Nanobody replacements against a Eubacteriales GNAT family acetyltransferase

The starting design is a 112-residue nanobody (VHH) that sits against a mostly helical surface of a GNAT family acetyltransferase from Eubacteriales, using its CDR loops and part of its framework. All structures and binding changes described here are computed predictions, and none has been observed in an experiment.

Target sequence: MNNRKSFYDVSSFYNKKAILKCSFKGMRYQVQGVSKEDDEKVLQADVWPEPFCYEKTPLDFHTVKEFEYSEDGLDKVYGWICEQYEARKDEWDFALKNPLDKAKQMGLM

Starting design: EVQLVESGGGLVQAGGSLRLSCVASGITIGGKRMAWYRQPPGNERDWVATIYKENAIYADSVKGRFTVSRDNAKNTLYLQMNSLEPEDTATYYCWDGRRDIWGQGTLVTVSS

The predicted pose of the binder on its target:
């Protein structure tokens, strides 16, 4: 799995409205700050399989979780994404090795 | 609140069959991406099968022996397991991929 420091920090990255977009061995992921009602903010973590980008991958193939908007919340984002990789390793490996079959499963071919 | 409850596990001899059920509440599962995973005793959780709409894909170790299906009227996901082997011994989990929700699992023990 990619290391924790590749997720940066809230003060220098997410406060500046940057979006982390990365991949690891068939798993893609995105982390961003999201404003909710009443100015509450969360860190939104989203994982999905290759081969398509965030926008082209059907919603049903995104796994999404919200975390507290804080440095502690970002540490939990990292832990959760590591857990997603380890718990679903065979699914990520399938997507990496079989991109056409994965696209067909998604209904995009 | 979304809940997934697995059932149908038990003790079976090698070569036998079992059908597992996963009843969902708080969410309609029709058409959605659902999966079965299993965790052998003392080992990591392994992917078994995923269904999305009418399309299913299977891990190599279970292809031809296991079939995933669902009954939309009963909001229930099934795993039909045939030709069971001792290596299939595990706790089997139902999973909702959108919300990362897991059931509590049902134990399957396959004796030789």
């Amino acid at each position: 799995m990619n290391n924790r420091k590749s997720f940066y920090d809230v003060s220098s990255f997410y406060n500046k409205k940057a979006i982390l977009k990365c991949s690891f061995k068939g798993m893609r992921y995105q982390v961003q700050g999201v404003s909710k009602e009443d100015d509450e903010k969360v860190l939104q973590a989203d994982v999905w399989p290759e081969p398509f980008c965030y926008e082209k991958t059907p919603l049903d193939f995104h796994t999404v979780k919200e975390f507290e908007y804080s440095e502690d919340g970002l540490d939990k984002v990292y832990g959760w994404i590591c857990e997603q990789y380890e718990a679903r390793k065979d699914e990520w490996d399938f997507a990496l090795k079989n991109p056409l079959d994965k696209a067909k499963q998604m209904g995009l071919m | 609140e979304v809940q997934l409850v697995e059932s149908g596990g038990g003790l079976v001899q090698a070569g036998g069959s079992l059908r597992l059920s996963c009843v969902a509440s708080g969410i309609t599962i029709g058409g959605k991406r659902m999966a079965w995973y299993r965790q052998p005793p003392g080992n990591e959780r392994d992917w078994v099968a995923t269904i999305y709409k009418e399309n299913a894909i299977y891990a190599d170790s279970v292809k031809g022996r296991f079939t995933v299906s669902r009954d939309n009227a009963k909001n229930t996901l099934y795993l039909q397991m045939n030709s069971l082997e001792p290596e299939d011994t595990a706790t089997y989990y139902c999973w909702d991929g959108r919300r990362d929700i897991w059931g509590q699992g049902t134990l399957v023990t396959v004796s030789s």

Numbering runs sequentially along each chain and follows no antibody scheme. In CDR1, binder R33 lies against target F61 and hydrogen bonds to T63 and the backbone of D60 and F61, with the target's like-charged R88 close by. In CDR2, binder Y52 rests on target D60, F61, Q105 and M106, and binder I57 on target F94 and Q105. In CDR3, binder W95 covers target R88, binder G97 and R98 make backbone hydrogen bonds to the target strand at T63 and V64, and binder D100 hydrogen bonds to target W80 and Q84. The framework's Y37 and W47 meet target R88, D90 and E91, while its acidic E44 and D46 lie near target E86 and D90.

Each mutant is made from, and compared with, the best design so far, called the parent sequence.

Mutant 1. For Y52S, the computed result is weaker binding to the target. The CDR2 tyrosine spans two parts of the target, D60 and F61 on one side and Q105 and M106 on the other. The mutant has no reliable pose, so its contacts are unknown, but serine is probably too small to bridge that space. The parent sequence is unchanged.

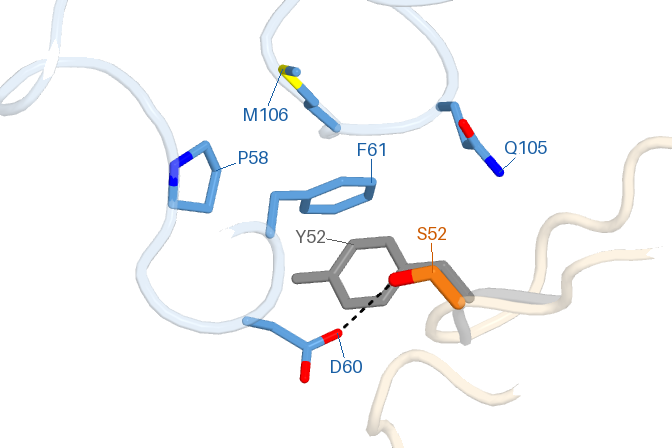
Binder replacement Y52S beside target D60, F61, Q105 and M106, with the old side chain gray, the new one orange and target residues blue. In every panel, a dashed line is a polar contact in that particular model; the description keeps to bonds found in a majority of the models.

Mutant 2. The pair K32P and D100T is predicted to underperform the parent sequence. Binder K32 in CDR1 only grazes target D60, whereas D100 in CDR3 lies against target T63 and W80 and hydrogen bonds to W80 and Q84. No dependable pose emerges. Proline could distort CDR1, and threonine lacks the carboxylate that makes those bonds, but the two effects cannot be separated. Neither replacement is kept.

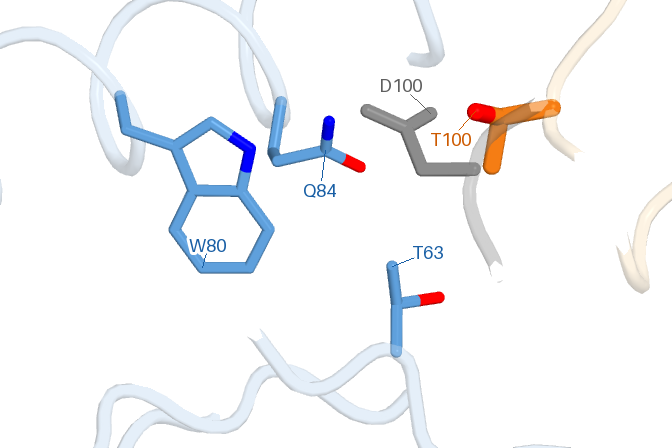
Binder replacement D100T with target T63, W80 and Q84.

Mutant 3. Upon W95Y, the complex is predicted to form much more readily. The CDR3 tryptophan only lies against target R88, while tyrosine keeps that contact and adds a hydrogen bond. A phenol suits arginine, offering a flat ring and an oxygen that can accept a bond, which plausibly explains the gain. The interface also shifts: binder R33 settles against target D60, W47 reaches target F94, and T50 makes a backbone hydrogen bond with target Q105. Binder R33 gives up its bonds to target F61 and T63, and R98 its bond to target V64. This mutant becomes the parent sequence.

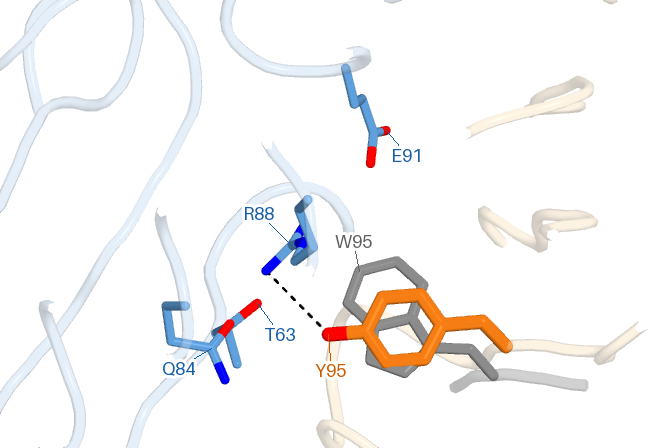
Binder replacement W95Y with target Q84, R88 and E91.

Mutant 4. For binding to the target, Y52Q is predicted to be strongly detrimental. Tyrosine's contacts with target D60, F61, Q105 and M106 give way to a complex that cannot be placed with confidence. Glutamine reaches farther than serine, yet both fall short, suggesting that this CDR2 site needs a broad ring more than a polar tip. Y52 stays.

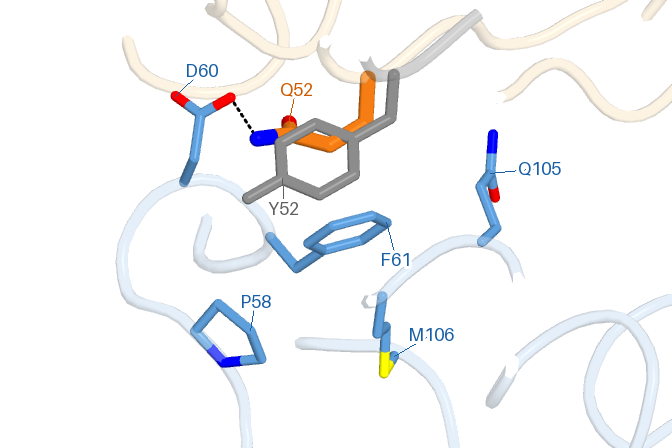
Binder replacement Y52Q with target D60, F61, Q105 and M106.

Mutant 5. Following T50Q, predicted affinity decreases relative to the parent sequence. Threonine in CDR2 hydrogen bonds to target E91 and makes a backbone bond with target Q105. Glutamine loses both and simply rests on Q105, although binder W47 gains a backbone bond with target D90. The longer side chain seems to fit poorly where a short hydroxyl-bearing one sat. T50 is retained.

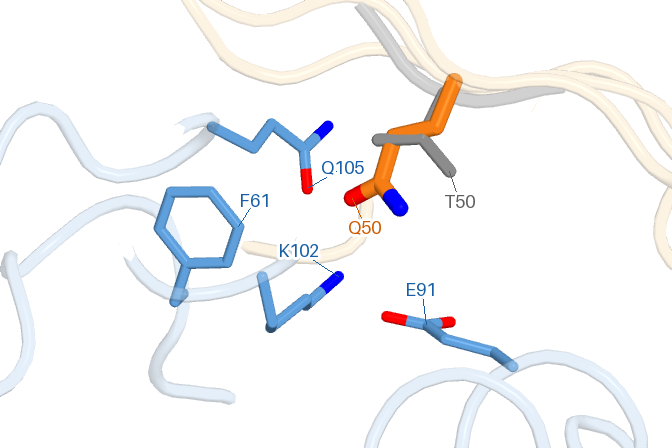
Binder replacement T50Q with target E91, K102 and Q105.

Mutant 6. R33Y yields a binder expected to grip the target more firmly than the parent sequence. The CDR1 arginine forms a salt bridge with target E91, but also holds a positive charge near target R88. Tyrosine still lies against target D60 and F61 and hydrogen bonds to both E91 and K102. The likely advantage is a neutral hydroxyl that can serve an acid and a base without repelling R88. Binder T50 trades its hydrogen bond to target E91 for packing, T50 and N55 gain bonds to target Q105, and binder D100 loses its bond to target W80. R33Y is carried forward.

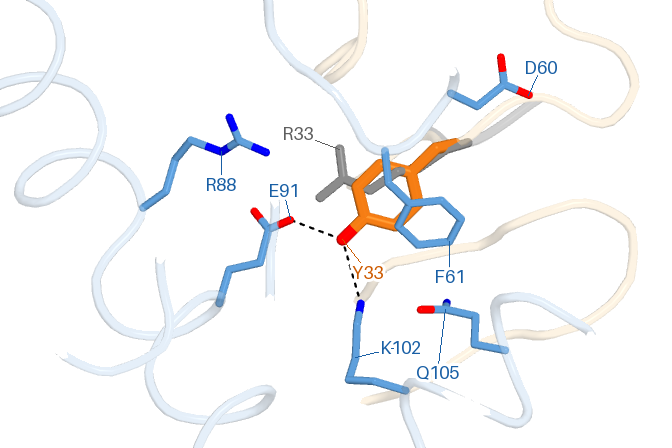
Binder replacement R33Y with target D60, F61, R88, E91 and K102.

Mutant 7. Binding computed for I57V is much weaker. The CDR2 isoleucine nestles among target F94, D101, K102 and Q105. Valine is only one carbon smaller, yet no trustworthy pose is found. The site may depend on being filled closely, though the contacts do not account for so large an effect. I57 stays.

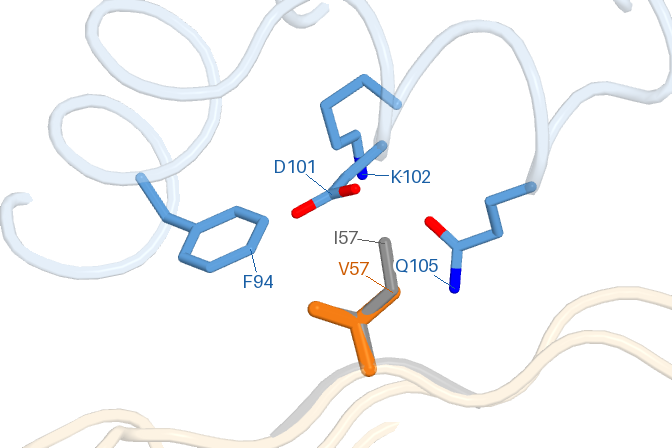
Binder replacement I57V, laid onto the earlier design's pose, with target F94, D101, K102 and Q105.

Mutant 8. With N55D and Y95W together, the design is predicted to fall far behind the parent sequence. Binder N55 in CDR2 rests on target Q105 and shares a backbone hydrogen bond with it, and binder Y95 bonds to target R88. The mutant's pose is uncertain. Restoring tryptophan undoes the replacement from mutant 3 and probably contributes, but the effect of the new negative charge at 55 is not isolated. Both replacements are dropped.

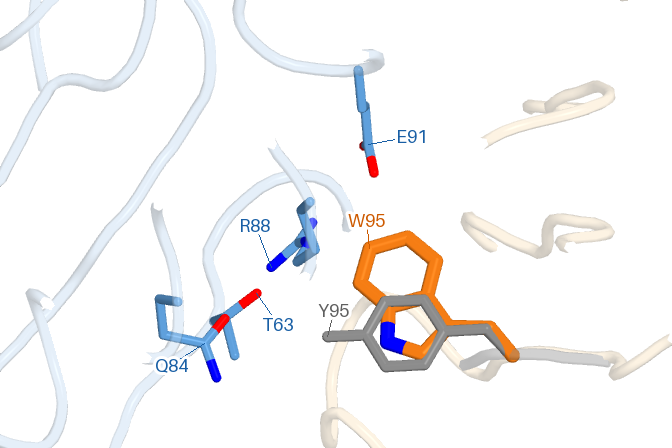
Binder replacement Y95W, laid onto the earlier design's pose, with target Q84, R88 and E91.

Mutant 9. Upon R98I, the modelled complex forms far less readily. In the parent sequence, this CDR3 arginine lies against target D60 and hydrogen bonds to the backbone of target H62. Isoleucine, shorter and without a polar end, makes no lasting contact. Binder Y33 also loses its packing on target D60 and its bond to K102, and binder T50 comes away from target E91, so the arginine may help seat its neighbours. R98 is retained.

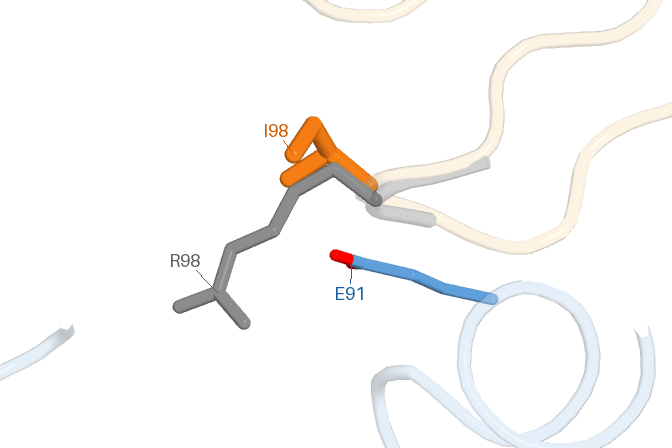
Binder replacement R98I, with the old binder laid onto the new pose and target E91 drawn.

Mutant 10. Combining Y33N with Y95W is predicted to be highly detrimental to binding. Binder N33 still touches target D60 and F61 but makes neither hydrogen bond to E91 and K102. Binder W95 covers target R88 without bonding to it. Binder T50 loses its packing on target E91 and a bond to Q105, while binder N55 exchanges one bond with Q105 for another. The loss of both hydroxyls is a plausible cause, but their shares are unknown. The parent sequence stands.

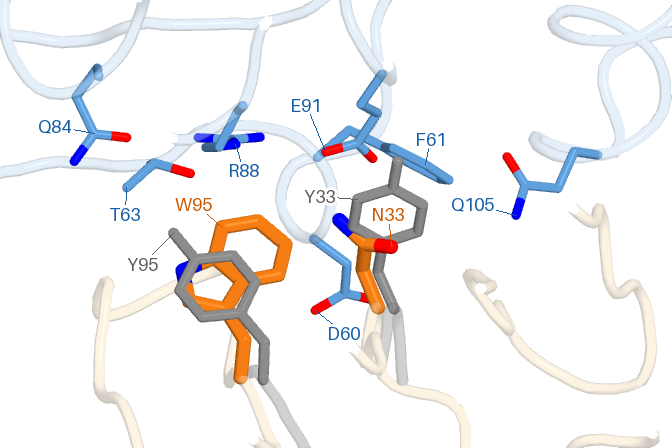
Binder replacements Y33N and Y95W with target D60, F61, R88 and E91.

Mutant 11. After Y33W, expected affinity drops sharply. Tryptophan packs more widely than tyrosine, adding target R88 and E91 to D60 and F61, but the hydrogen bonds to E91 and K102 disappear. Binder T50 again loses its packing on target E91 and a bond to Q105, though binder D100 regains its bond to target W80. Taken with arginine and asparagine, this suggests that position 33 benefits from a hydroxyl at tyrosine's reach, which extra bulk cannot replace. Y33 stays.

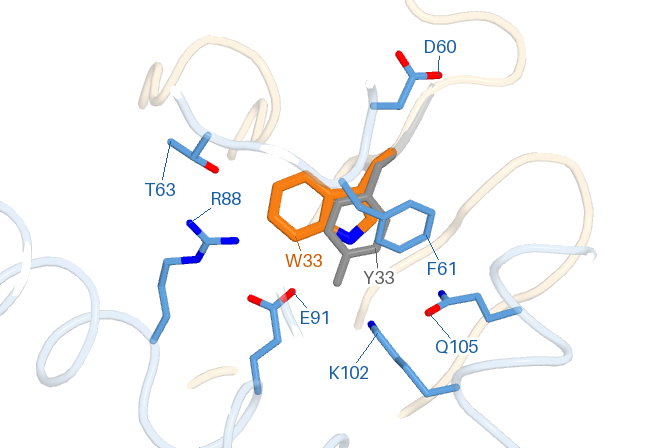
Binder replacement Y33W with target D60, F61, R88, E91 and K102.

Mutant 12. D100F gives a binder predicted to hold the target far less firmly. The CDR3 aspartate touches target T63 and hydrogen bonds to Q84. Phenylalanine keeps T63 and reaches target R88, but cannot make that bond. The site appears to favor a small carboxylate, which is also consistent with the threonine in mutant 2. D100 is retained.

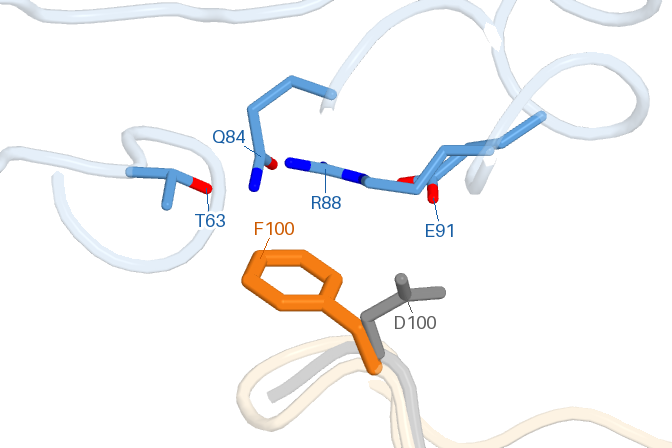
Binder replacement D100F, with the old binder laid onto the new pose, beside target T63, Q84 and R88.

Mutant 13. For K32R with N55I, the computed binding is tighter. In CDR1, arginine only brushes target D60, as lysine does. In CDR2, isoleucine keeps asparagine's packing and backbone hydrogen bond with target Q105. These unchanged contacts do not explain the improvement, and neither replacement can be credited alone. Both enter the parent sequence.

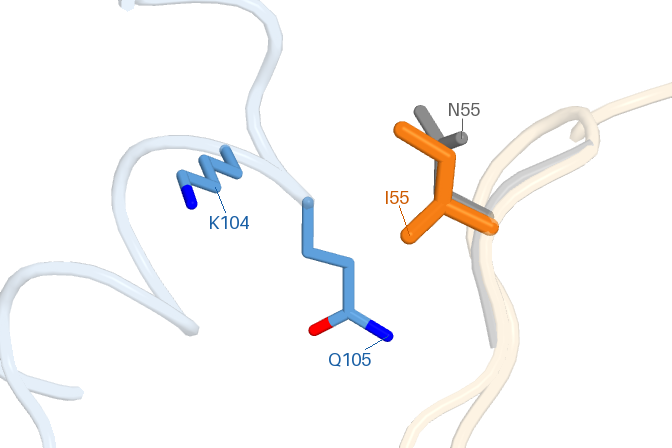
Binder replacement N55I with target K104 and Q105.

Mutant 14. R98V is predicted to underperform the parent sequence by a wide margin. The CDR3 arginine now forms a salt bridge with target D60. Valine still touches D60 but offers no charge, and binder I57 loses contact with target K102. As with isoleucine, a short hydrocarbon seems unable to stand in for a long, basic side chain. R98 stays.

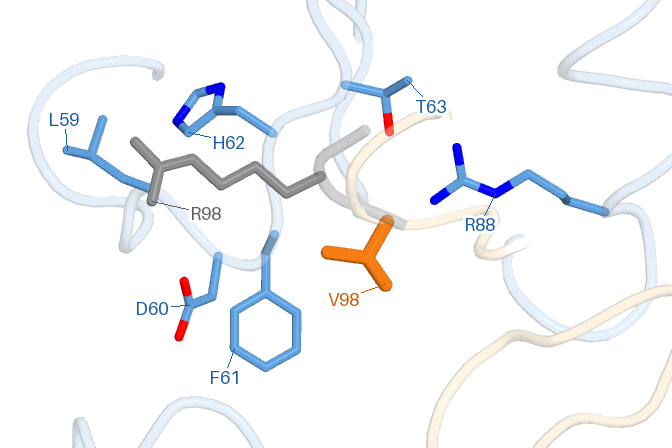
Binder replacement R98V with target L59, D60, F61 and H62.

Mutant 15. Upon A56Y, the complex is expected to form less readily. The CDR2 alanine scarcely meets target Q105, and tyrosine finds no stable contact. Binder Y52 gains a hydrogen bond to target D60, but binder T50 loses its packing on target E91 and its backbone bond with Q105, and binder I57 leaves target K102. The ring may unsettle the loop while adding nothing itself. A56 is retained.

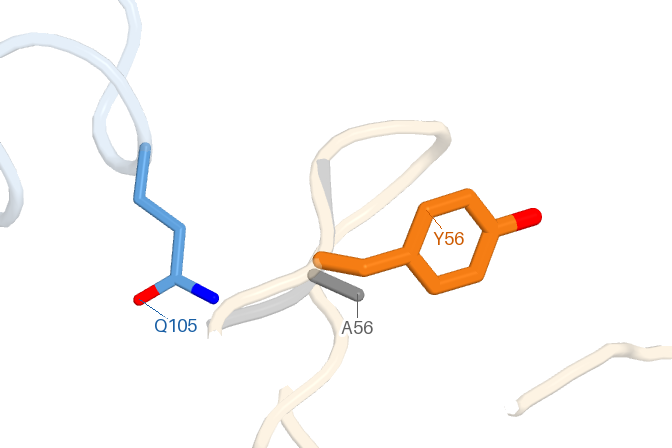
Binder replacement A56Y with target Q105.

Mutant 16. For binding, Y52L with R98F is predicted to be severely detrimental. The pair removes both the CDR2 ring over target D60, F61, Q105 and M106 and the CDR3 salt bridge to D60, and no convincing pose results. The outcome agrees with earlier replacements at both positions, but cannot be assigned to either. Neither is kept.

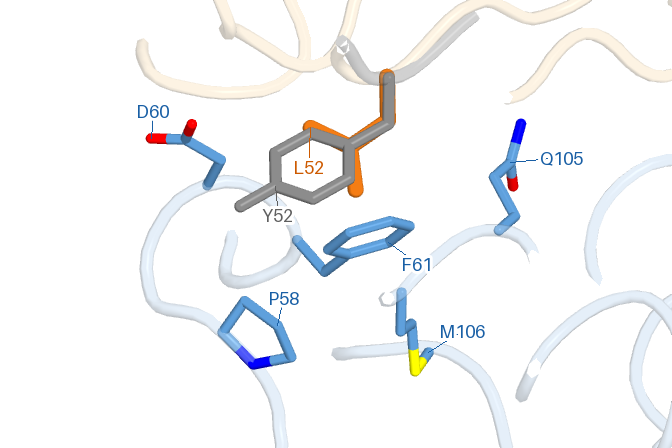
Binder replacement Y52L, laid onto the earlier design's pose, with target D60, F61, Q105 and M106.

The best design overall is mutant 13, which carries K32R, R33Y, N55I and W95Y. It is predicted to bind far better than the starting design, and its interface is modelled with confidence.

Final design: EVQLVESGGGLVQAGGSLRLSCVASGITIGGRYMAWYRQPPGNERDWVATIYKEIAIYADSVKGRFTVSRDNAKNTLYLQMNSLEPEDTATYYCYDGRRDIWGQGTLVTVSS

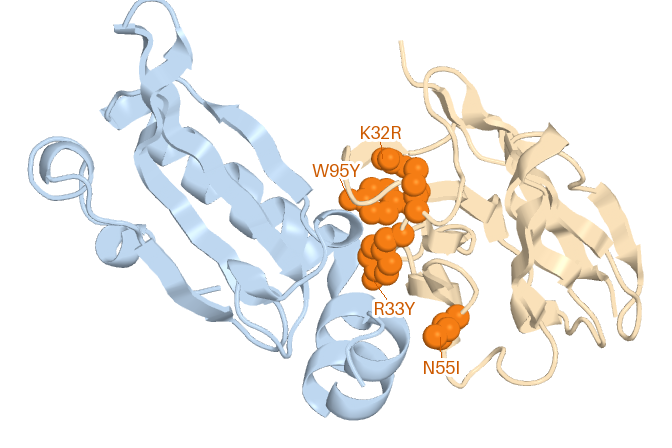
The whole final complex, with the target pale blue, the binder pale orange and the side chains that differ from the start as orange spheres.

Against this target, the predictions favor tyrosine at three binder positions: 95 to cover and bond to target R88, 33 to link target E91 and K102, and 52 to span target D60, F61, Q105 and M106. They also favor a long, basic side chain at binder 98 for target D60, aspartate at 100 for target Q84, compact threonine at 50 between target E91 and Q105, and isoleucine at 57 against target F94 and K102. Binder R32 and I55 are supported only as a pair, and framework Y37 and W47 contribute contacts but are never varied. The changes to avoid are tryptophan at 33 or 95, non-aromatic residues at 52, valine at 57, hydrophobic residues at 98 or 100, and added bulk at 50 or 56.